# Tuning a nanobody against a DUF192 domain protein

The starting design is a nanobody modelled against a DUF192 domain-containing protein, which it meets mainly through its CDR3 loop.

Target sequence: MPIPSLIGQDQEREIRSIDISGRIVQVEIADTPAEREKGLSGREGLAPGEGMLFVFPEDGVYSFWMKDMRFAIDILWISREGVIVDVRENVSPESYPAAFTPRGEARYAVELPAGYAEEYSVRPGDAVRL

Starting nanobody: DVQLVESGGGLVQPGGSLRLSCAASGRTFRLYSMGWFRQAPGKAREFVVAIPADSSDDDAVSLEGRFTISRDNAKNTVYLQINSLRPEDTAVYYCASVLHPKVIDLRNPKEYDYWGQGTLVTVSS

Computed backbone of the complex, before any changes:
Amino acid sequence: MPIPSLIGQDQEREIRSIDISGRIVQVEIADTPAEREKGLSGREGLAPGEGMLFVFPEDGVYSFWMKDMRFAIDILWISREGVIVDVRENVSPESYPAAFTPRGEARYAVELPAGYAEEYSVRPGDAVRL
Amino acid sequence: DVQLVESGGGLVQPGGSLRLSCAASGRTFRLYSMGWFRQAPGKAREFVVAIPADSSDDDAVSLEGRFTISRDNAKNTVYLQINSLRPEDTAVYYCASVLHPKVIDLRNPKEYDYWGQGTLVTVSS
Repeated sequence: MPIPSLIGQDQEREIRSIDISGRIVQVEIADTPAEREKGLSGREGLAPGEGMLFVFPEDGVYSFWMKDMRFAIDILWISREGVIVDVRENVSPESYPAAFTPRGEARYAVELPAGYAEEYSVRPGDAVRL
Repeated sequence: DVQLVESGGGLVQPGGSLRLSCAASGRTFRLYSMGWFRQAPGKAREFVVAIPADSSDDDAVSLEGRFTISRDNAKNTVYLQINSLRPEDTAVYYCASVLHPKVIDLRNPKEYDYWGQGTLVTVSS
């Protein structure tokens, strides 16, 4: 069963198109503490071309955990200037409680379907337009 | 629901070492990330060292190499080892904890939900 698309949904969630290394991805926004804590936990998966954008209130070294996750993801950390700082590929739910900590400060992060970064050659230094 | 009690503070000589302990109450200690912070008079609370929940020492984040953290999940205790003490290390040292979240910056004191009362470390001049 494909994950329901954003089209035709009557939801309160904020959805945004962002450009990752020249490709458009539809992202759900996690911008409050509660939204960031929930993340994709409990979800069955991500539809192709979809992800979740985490918006932090300040620059920081934001560690991620796979708490209550049901599928593998890729994680991108993004500076306030829109530059990818670090990439972790194929982060598995079975990794919990291991921490995934970026190499530097970020203002944003994006969770994507596992394998996205390899498939589209997304690398540190690449641009993200929010 | 978590209570934290620091101990081991006191007066020490420059160049010495000190080990602080933080005993945690409550269930599921291993699911909490633990941090040590300090506050000198007139200064903001400063990050010292942290260790993620259910992790090895390799995952610890430290202000600098003189500070190391370890945890003993069997005793519900986290330790801060301070080596090569300097007068500027004089401060009240606080233990803090947060239930293992999905995403946080362990160096940011605003991320932590539970705080101890602190233990004073004084390094003589």

Numbering runs sequentially along each chain rather than following an antibody scheme. CDR3 lies along a target strand, with binder Lys102 and Ile104 making backbone hydrogen bonds to target Trp65 and Ser63. Binder Lys102 and Arg107 add salt bridges to target Glu111 and Glu105, while CDR2 rests against target Trp65, Pro97 and Ala99.

Every structure and outcome here reflects a computational prediction of the interface, not an experiment. Each variant makes one substitution in the current lead, the best design so far.

## 1. Asp105 to Thr

Binder Asp105, in CDR3, sits against target Gly60 and Tyr62 and hydrogen-bonds to the backbone of target Val61. In the prediction, Thr appears to compromise binding severely. No reliable pose emerges, but a shorter, branched side chain may be unable to reach that backbone.

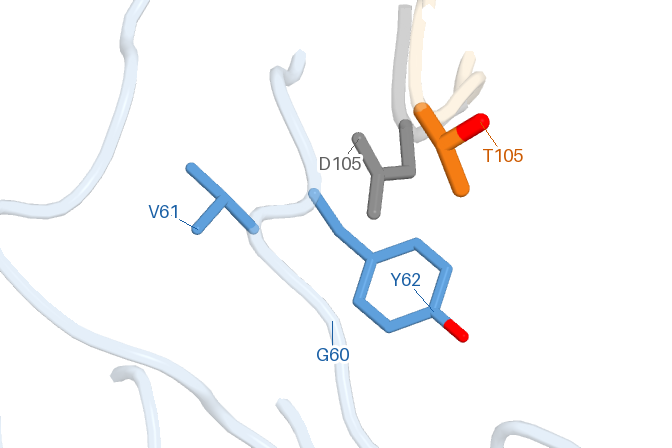
Asp105 to Thr is shown beside target Gly60, Val61 and Tyr62, with the old side chain gray, the new one orange and target residues blue. The close-ups each come from a single predicted structure, whose polar contacts are dashed; the text follows the consensus of the predictions, so the two can differ.

## 2. Val103 to Pro

Binder Val103, in CDR3, nestles among target Arg36, Phe56, Tyr62 and Phe64. Pro is a large loss for predicted binding. The nanobody cannot be placed with confidence, perhaps because proline's ring distorts the loop between two residues that pair with the target's backbone.

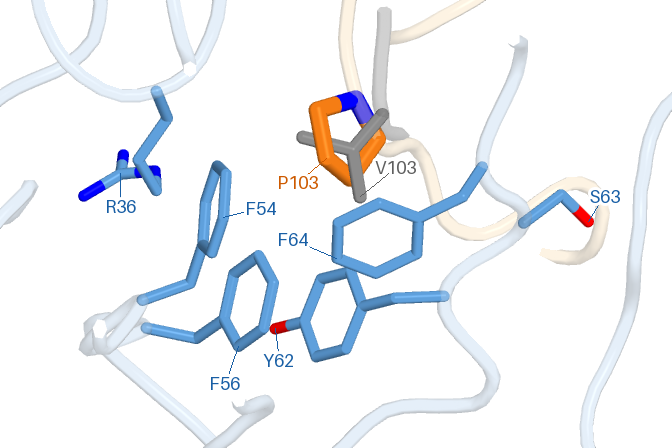
Val103 to Pro is shown with target Arg36, Phe56, Tyr62 and Phe64.

## 3. Asp105 to Tyr

An aromatic ring replaces the binder's small acid beside target Gly60, Val61 and Tyr62. With Tyr, the nanobody likely falls far below the current lead in computed binding. Its position is uncertain, though the ring is plausibly too bulky to lie so close to the strand.

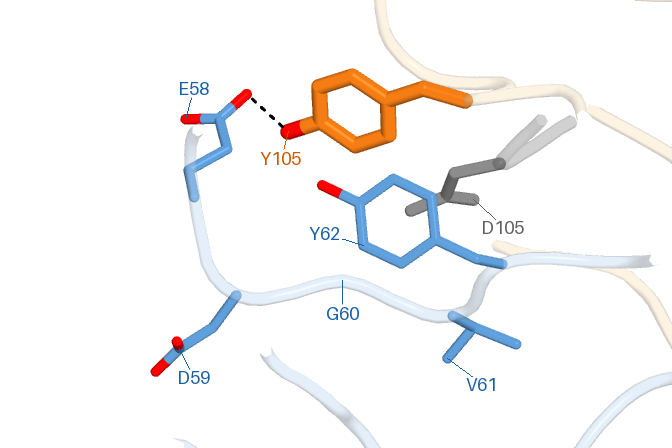
Asp105 to Tyr is shown along target Glu58 through Tyr62.

## 4. Val103 to Thr

Thr keeps the shape of binder Val103 but brings a hydroxyl into its largely aromatic pocket. In this variant, modelled recognition of the target is poorer. Thr touches target Phe54, Phe56 and Phe64 but loses Arg36 and Tyr62, and burying a polar group among these rings probably carries a cost.

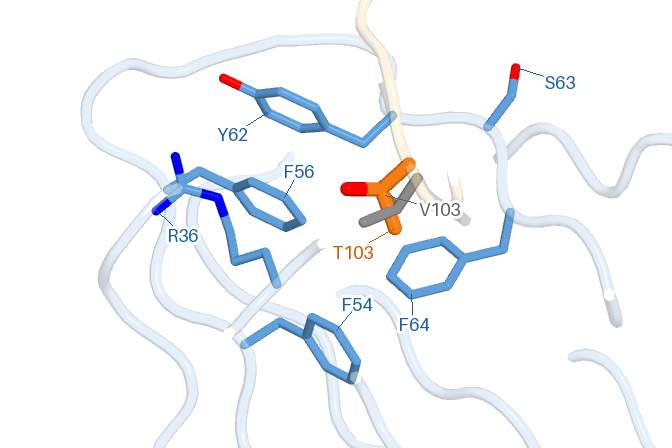
Val103 to Thr is shown with target Phe54, Phe56, Tyr62 and Phe64.

## 5. Asp54 to Tyr

Binder Asp54, in CDR2, leans on target Pro97. Tyr appears to be neutral for predicted binding and is not kept. It touches the same proline, suggesting that the larger side chain finds nothing more to grip.

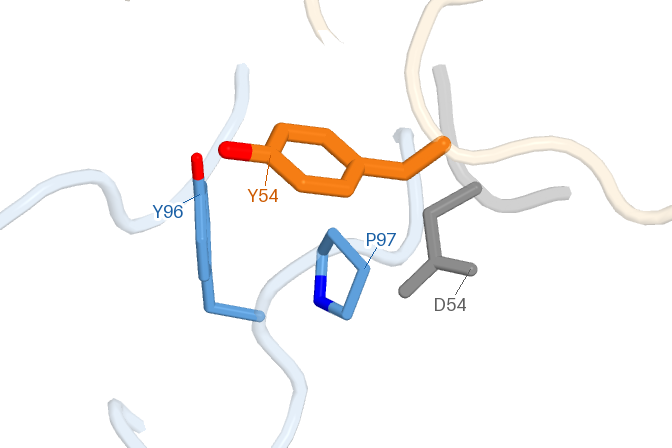
Asp54 to Tyr is shown near target Tyr96 and Pro97.

## 6. Ile104 to Val

Binder Ile104, in CDR3, pairs its backbone with that of target Ser63 and touches target Trp65. Val is computed to be binding-neutral, so Ile stays. Both contacts survive, and isoleucine's extra carbon seems dispensable.

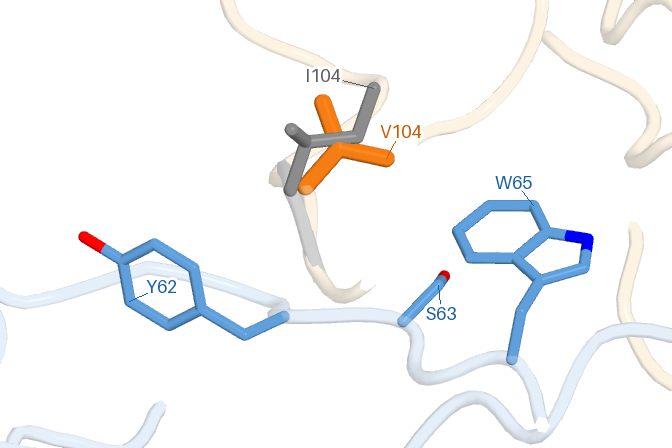
Ile104 to Val is shown with target Tyr62, Ser63 and Trp65.

## 7. Val103 to Leu

Leu lengthens the binder side chain held by target Arg36, Phe56, Tyr62 and Phe64. With this substitution, the nanobody is expected to bind far less well than the current lead. There is no dependable pose to inspect, but since Leu is also hydrophobic, the pocket probably selects for size and shape.

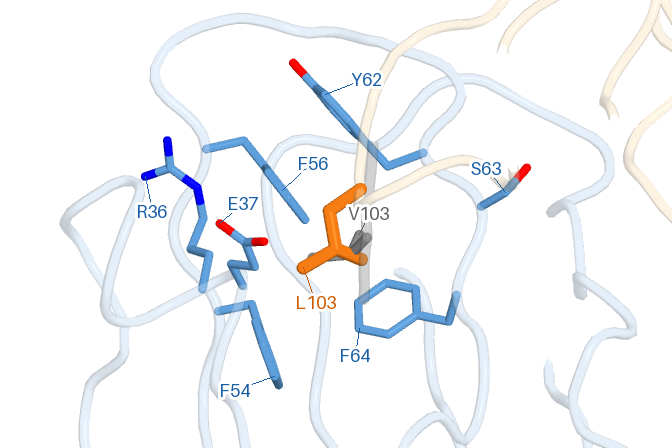
Val103 to Leu is shown with target Arg36, Phe54, Phe56, Tyr62 and Phe64.

## 8. Leu31 to Glu

Binder Leu31, in CDR1, only grazes target Tyr96. In the Glu variant, predicted recognition of the target is better, and it becomes the current lead. Glu31 settles against target Pro97. A flexible, polar side chain may suit this edge of the interface better than a hydrophobic one with little to cover it.

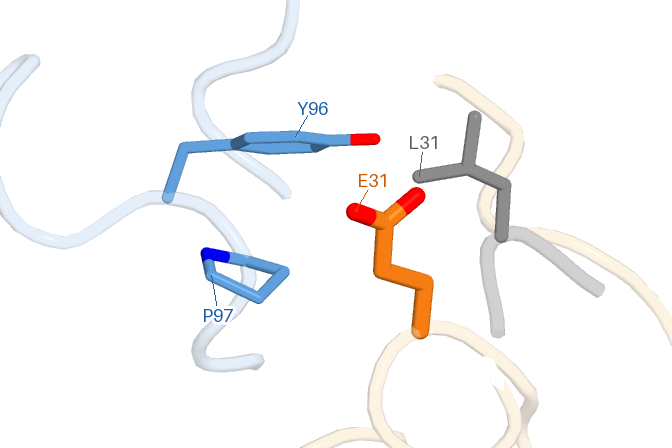
Leu31 to Glu is shown near target Tyr96 and Pro97.

## 9. His100 to Ile

In the current lead, His100 of CDR3 rests on target Trp65. Ile appears to leave modelled binding about the same and is not adopted. It touches target Trp65 and Tyr96, and its backbone hydrogen-bonds to target Lys67. Binder Leu106, however, loses its backbone pairing with target Val61 and its contact with Ser63, so the changes may cancel.

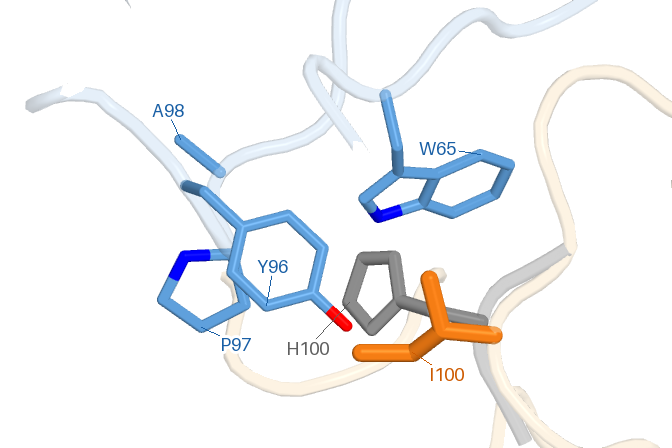
His100 to Ile is shown with target Trp65, Tyr96 and Pro97.

## 10. Asp105 to Asn

Asn keeps the shape of binder Asp105 against target Gly60, Val61 and Tyr62 but has no charge. The substitution is a gain for predicted binding and joins Glu31 in the current lead.

Asn105 retains those contacts and adds a hydrogen bond to target Glu58. The amide probably helps by donating a hydrogen bond where two acids would repel. Elsewhere, binder His100 gains contact with target Ser63 and Phe64, and the nanobody's framework Val61 meets the target's own Val61.

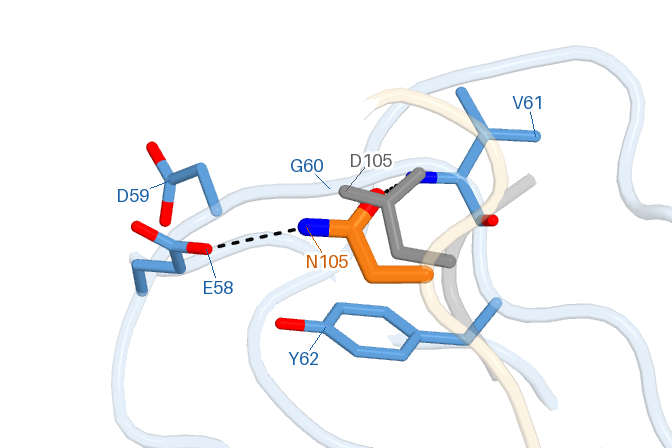
Asp105 to Asn is shown along target Glu58 through Tyr62.

## 11. Pro52 to Trp

Binder Pro52, in CDR2, lies against target Ala99. With Trp, the nanobody likely drops far below the current lead in computed binding. Trp reaches target Trp65 as well as Ala99, and CDR3 gains some contacts, but binder Glu31 loses the contact with target Trp65 and hydrogen bond to Tyr96 that it has in the current lead. The large ring may crowd CDR1 away.

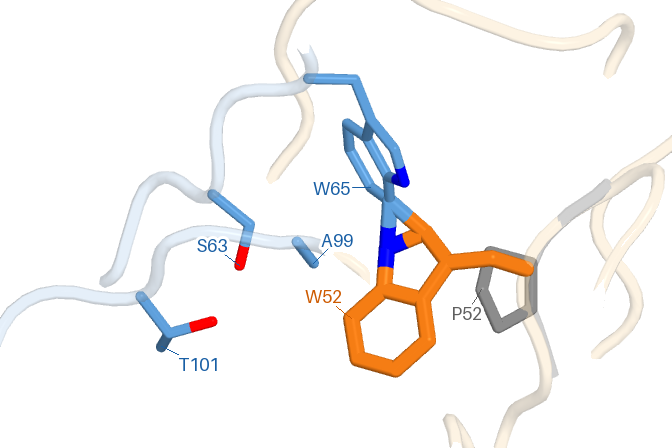
Pro52 to Trp is shown near target Trp65 and Ala99, with the old binder laid onto the new pose.

## 12. Ile104 to Asp

Binder Ile104 now both touches target Ser63 and pairs with its backbone. In the Asp variant, modelled recognition is much poorer. No convincing pose is found. Asp favors strand geometry less than Ile or Val does, and its charge may be costly to bury here.

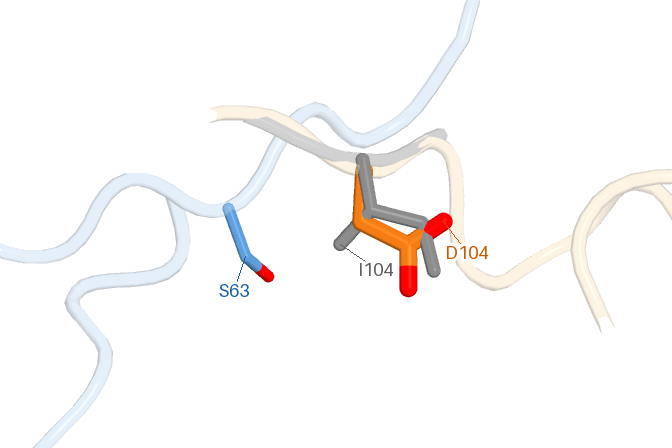
Ile104 to Asp is shown beside target Ser63.

## 13. Arg107 to His

Binder Arg107, in CDR3, lies across target Val61 and forms a salt bridge with target Glu105. His appears to weaken predicted binding sharply. It only brushes that valine, and is probably too short and too weakly charged to keep the bridge. Binder Glu31 and His100 also lose hydrogen bonds to target Tyr96 and Ser63, and extra packing by binder Val103 and Ile104 evidently does not compensate.

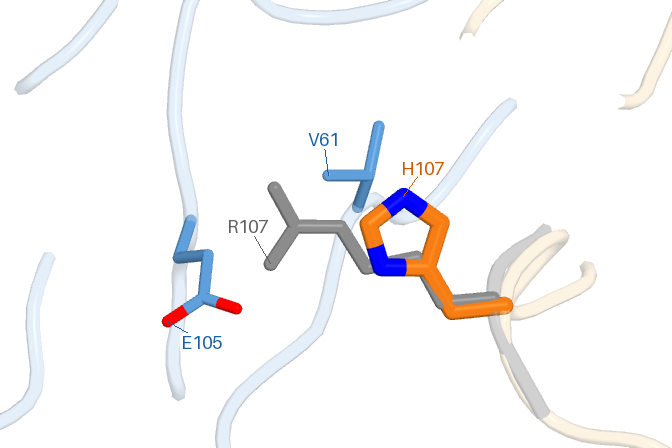
Arg107 to His is shown with target Val61 and Glu105.

## 14. Asp59 to Glu

Binder Asp59, in CDR2, makes only glancing contact with target Arg88, Ala99 and Thr101. Glu is a gain for computed binding and is carried forward.

Glu59 forms a salt bridge with target Arg88 and hydrogen-bonds with Thr101, probably because one extra methylene brings its carboxylate within reach. Binder Ser55 also gains a hydrogen bond to the backbone of target Ala99, although binder His100 lets go of target Ser63.

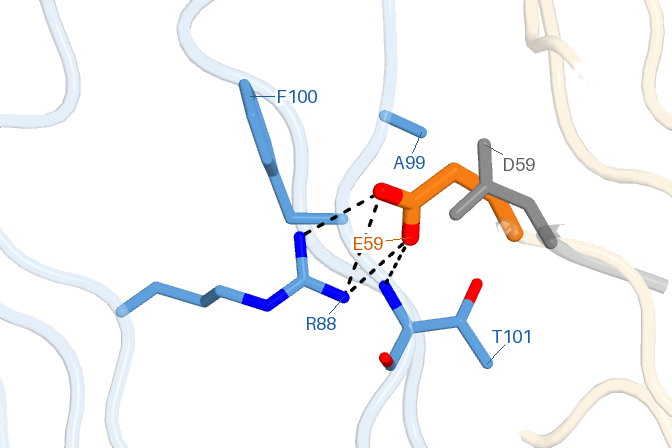
Asp59 to Glu is shown with target Arg88, Ala99 and Thr101.

## 15. His100 to Lys

Binder His100 now sits against target Phe64, Trp65 and Ala99. With Lys, the nanobody is expected to bind far less well than the current lead. Lys touches target Trp65 and Tyr96, and other binder residues close in on that tryptophan. Binder Glu31 loses both of those partners, and binder Ala53 loses its backbone pairing with target Ala99. The long, charged side chain may unsettle the neighboring loops.

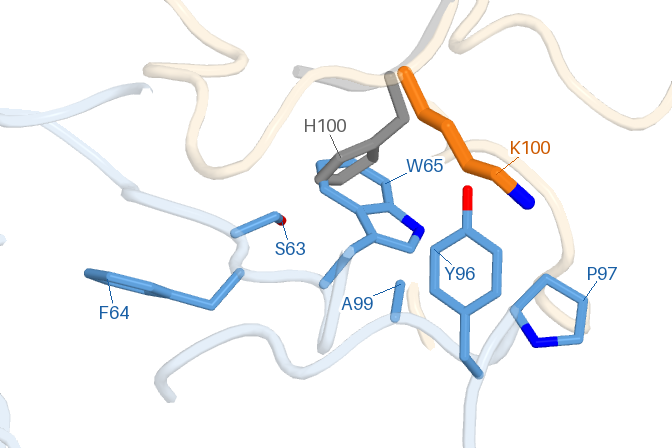
His100 to Lys is shown with target Phe64, Trp65, Tyr96 and Ala99.

## What this target wants

The best design combines Leu31 to Glu, Asp59 to Glu and Asp105 to Asn. It is predicted to bind far better than the start, with a confidently modelled interface.

Final nanobody: DVQLVESGGGLVQPGGSLRLSCAASGRTFREYSMGWFRQAPGKAREFVVAIPADSSDDEAVSLEGRFTISRDNAKNTVYLQINSLRPEDTAVYYCASVLHPKVINLRNPKEYDYWGQGTLVTVSS

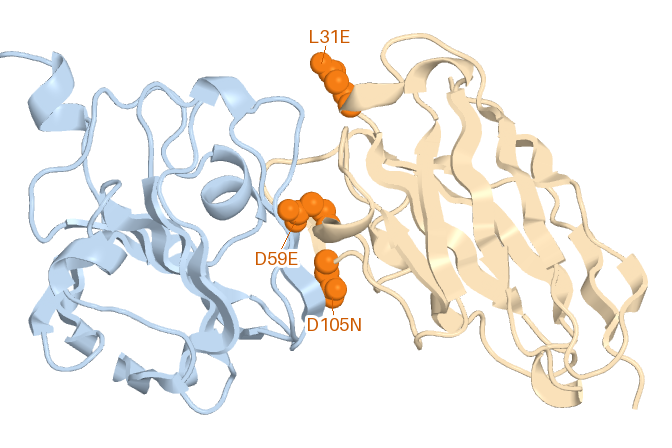
The final complex shows the target in pale blue and the binder in pale orange, with side chains that differ from the start as orange spheres.

The predictions favor a CDR3 that pairs, through the backbones of Lys102, Ile104 and Leu106, with the target stretch from Val61 to Trp65. Binder position 103 prefers compact, hydrophobic Val, position 104 accepts Ile or Val, and position 105 does best with Asn facing target Glu58. Binder Arg107 supplies the reach and charge for target Glu105. Binder Lys102 similarly meets target Glu111, though no variant tests it.

Around this core, the models favor Glu at binder positions 31 and 59, beside target Tyr96 and Arg88, and tolerate Tyr at 54 and Ile at 100. They argue against bulky aromatics at binder positions 52 and 105, Thr at 105, Pro, Leu or Thr at 103, Asp at 104, Lys at 100 and His at 107.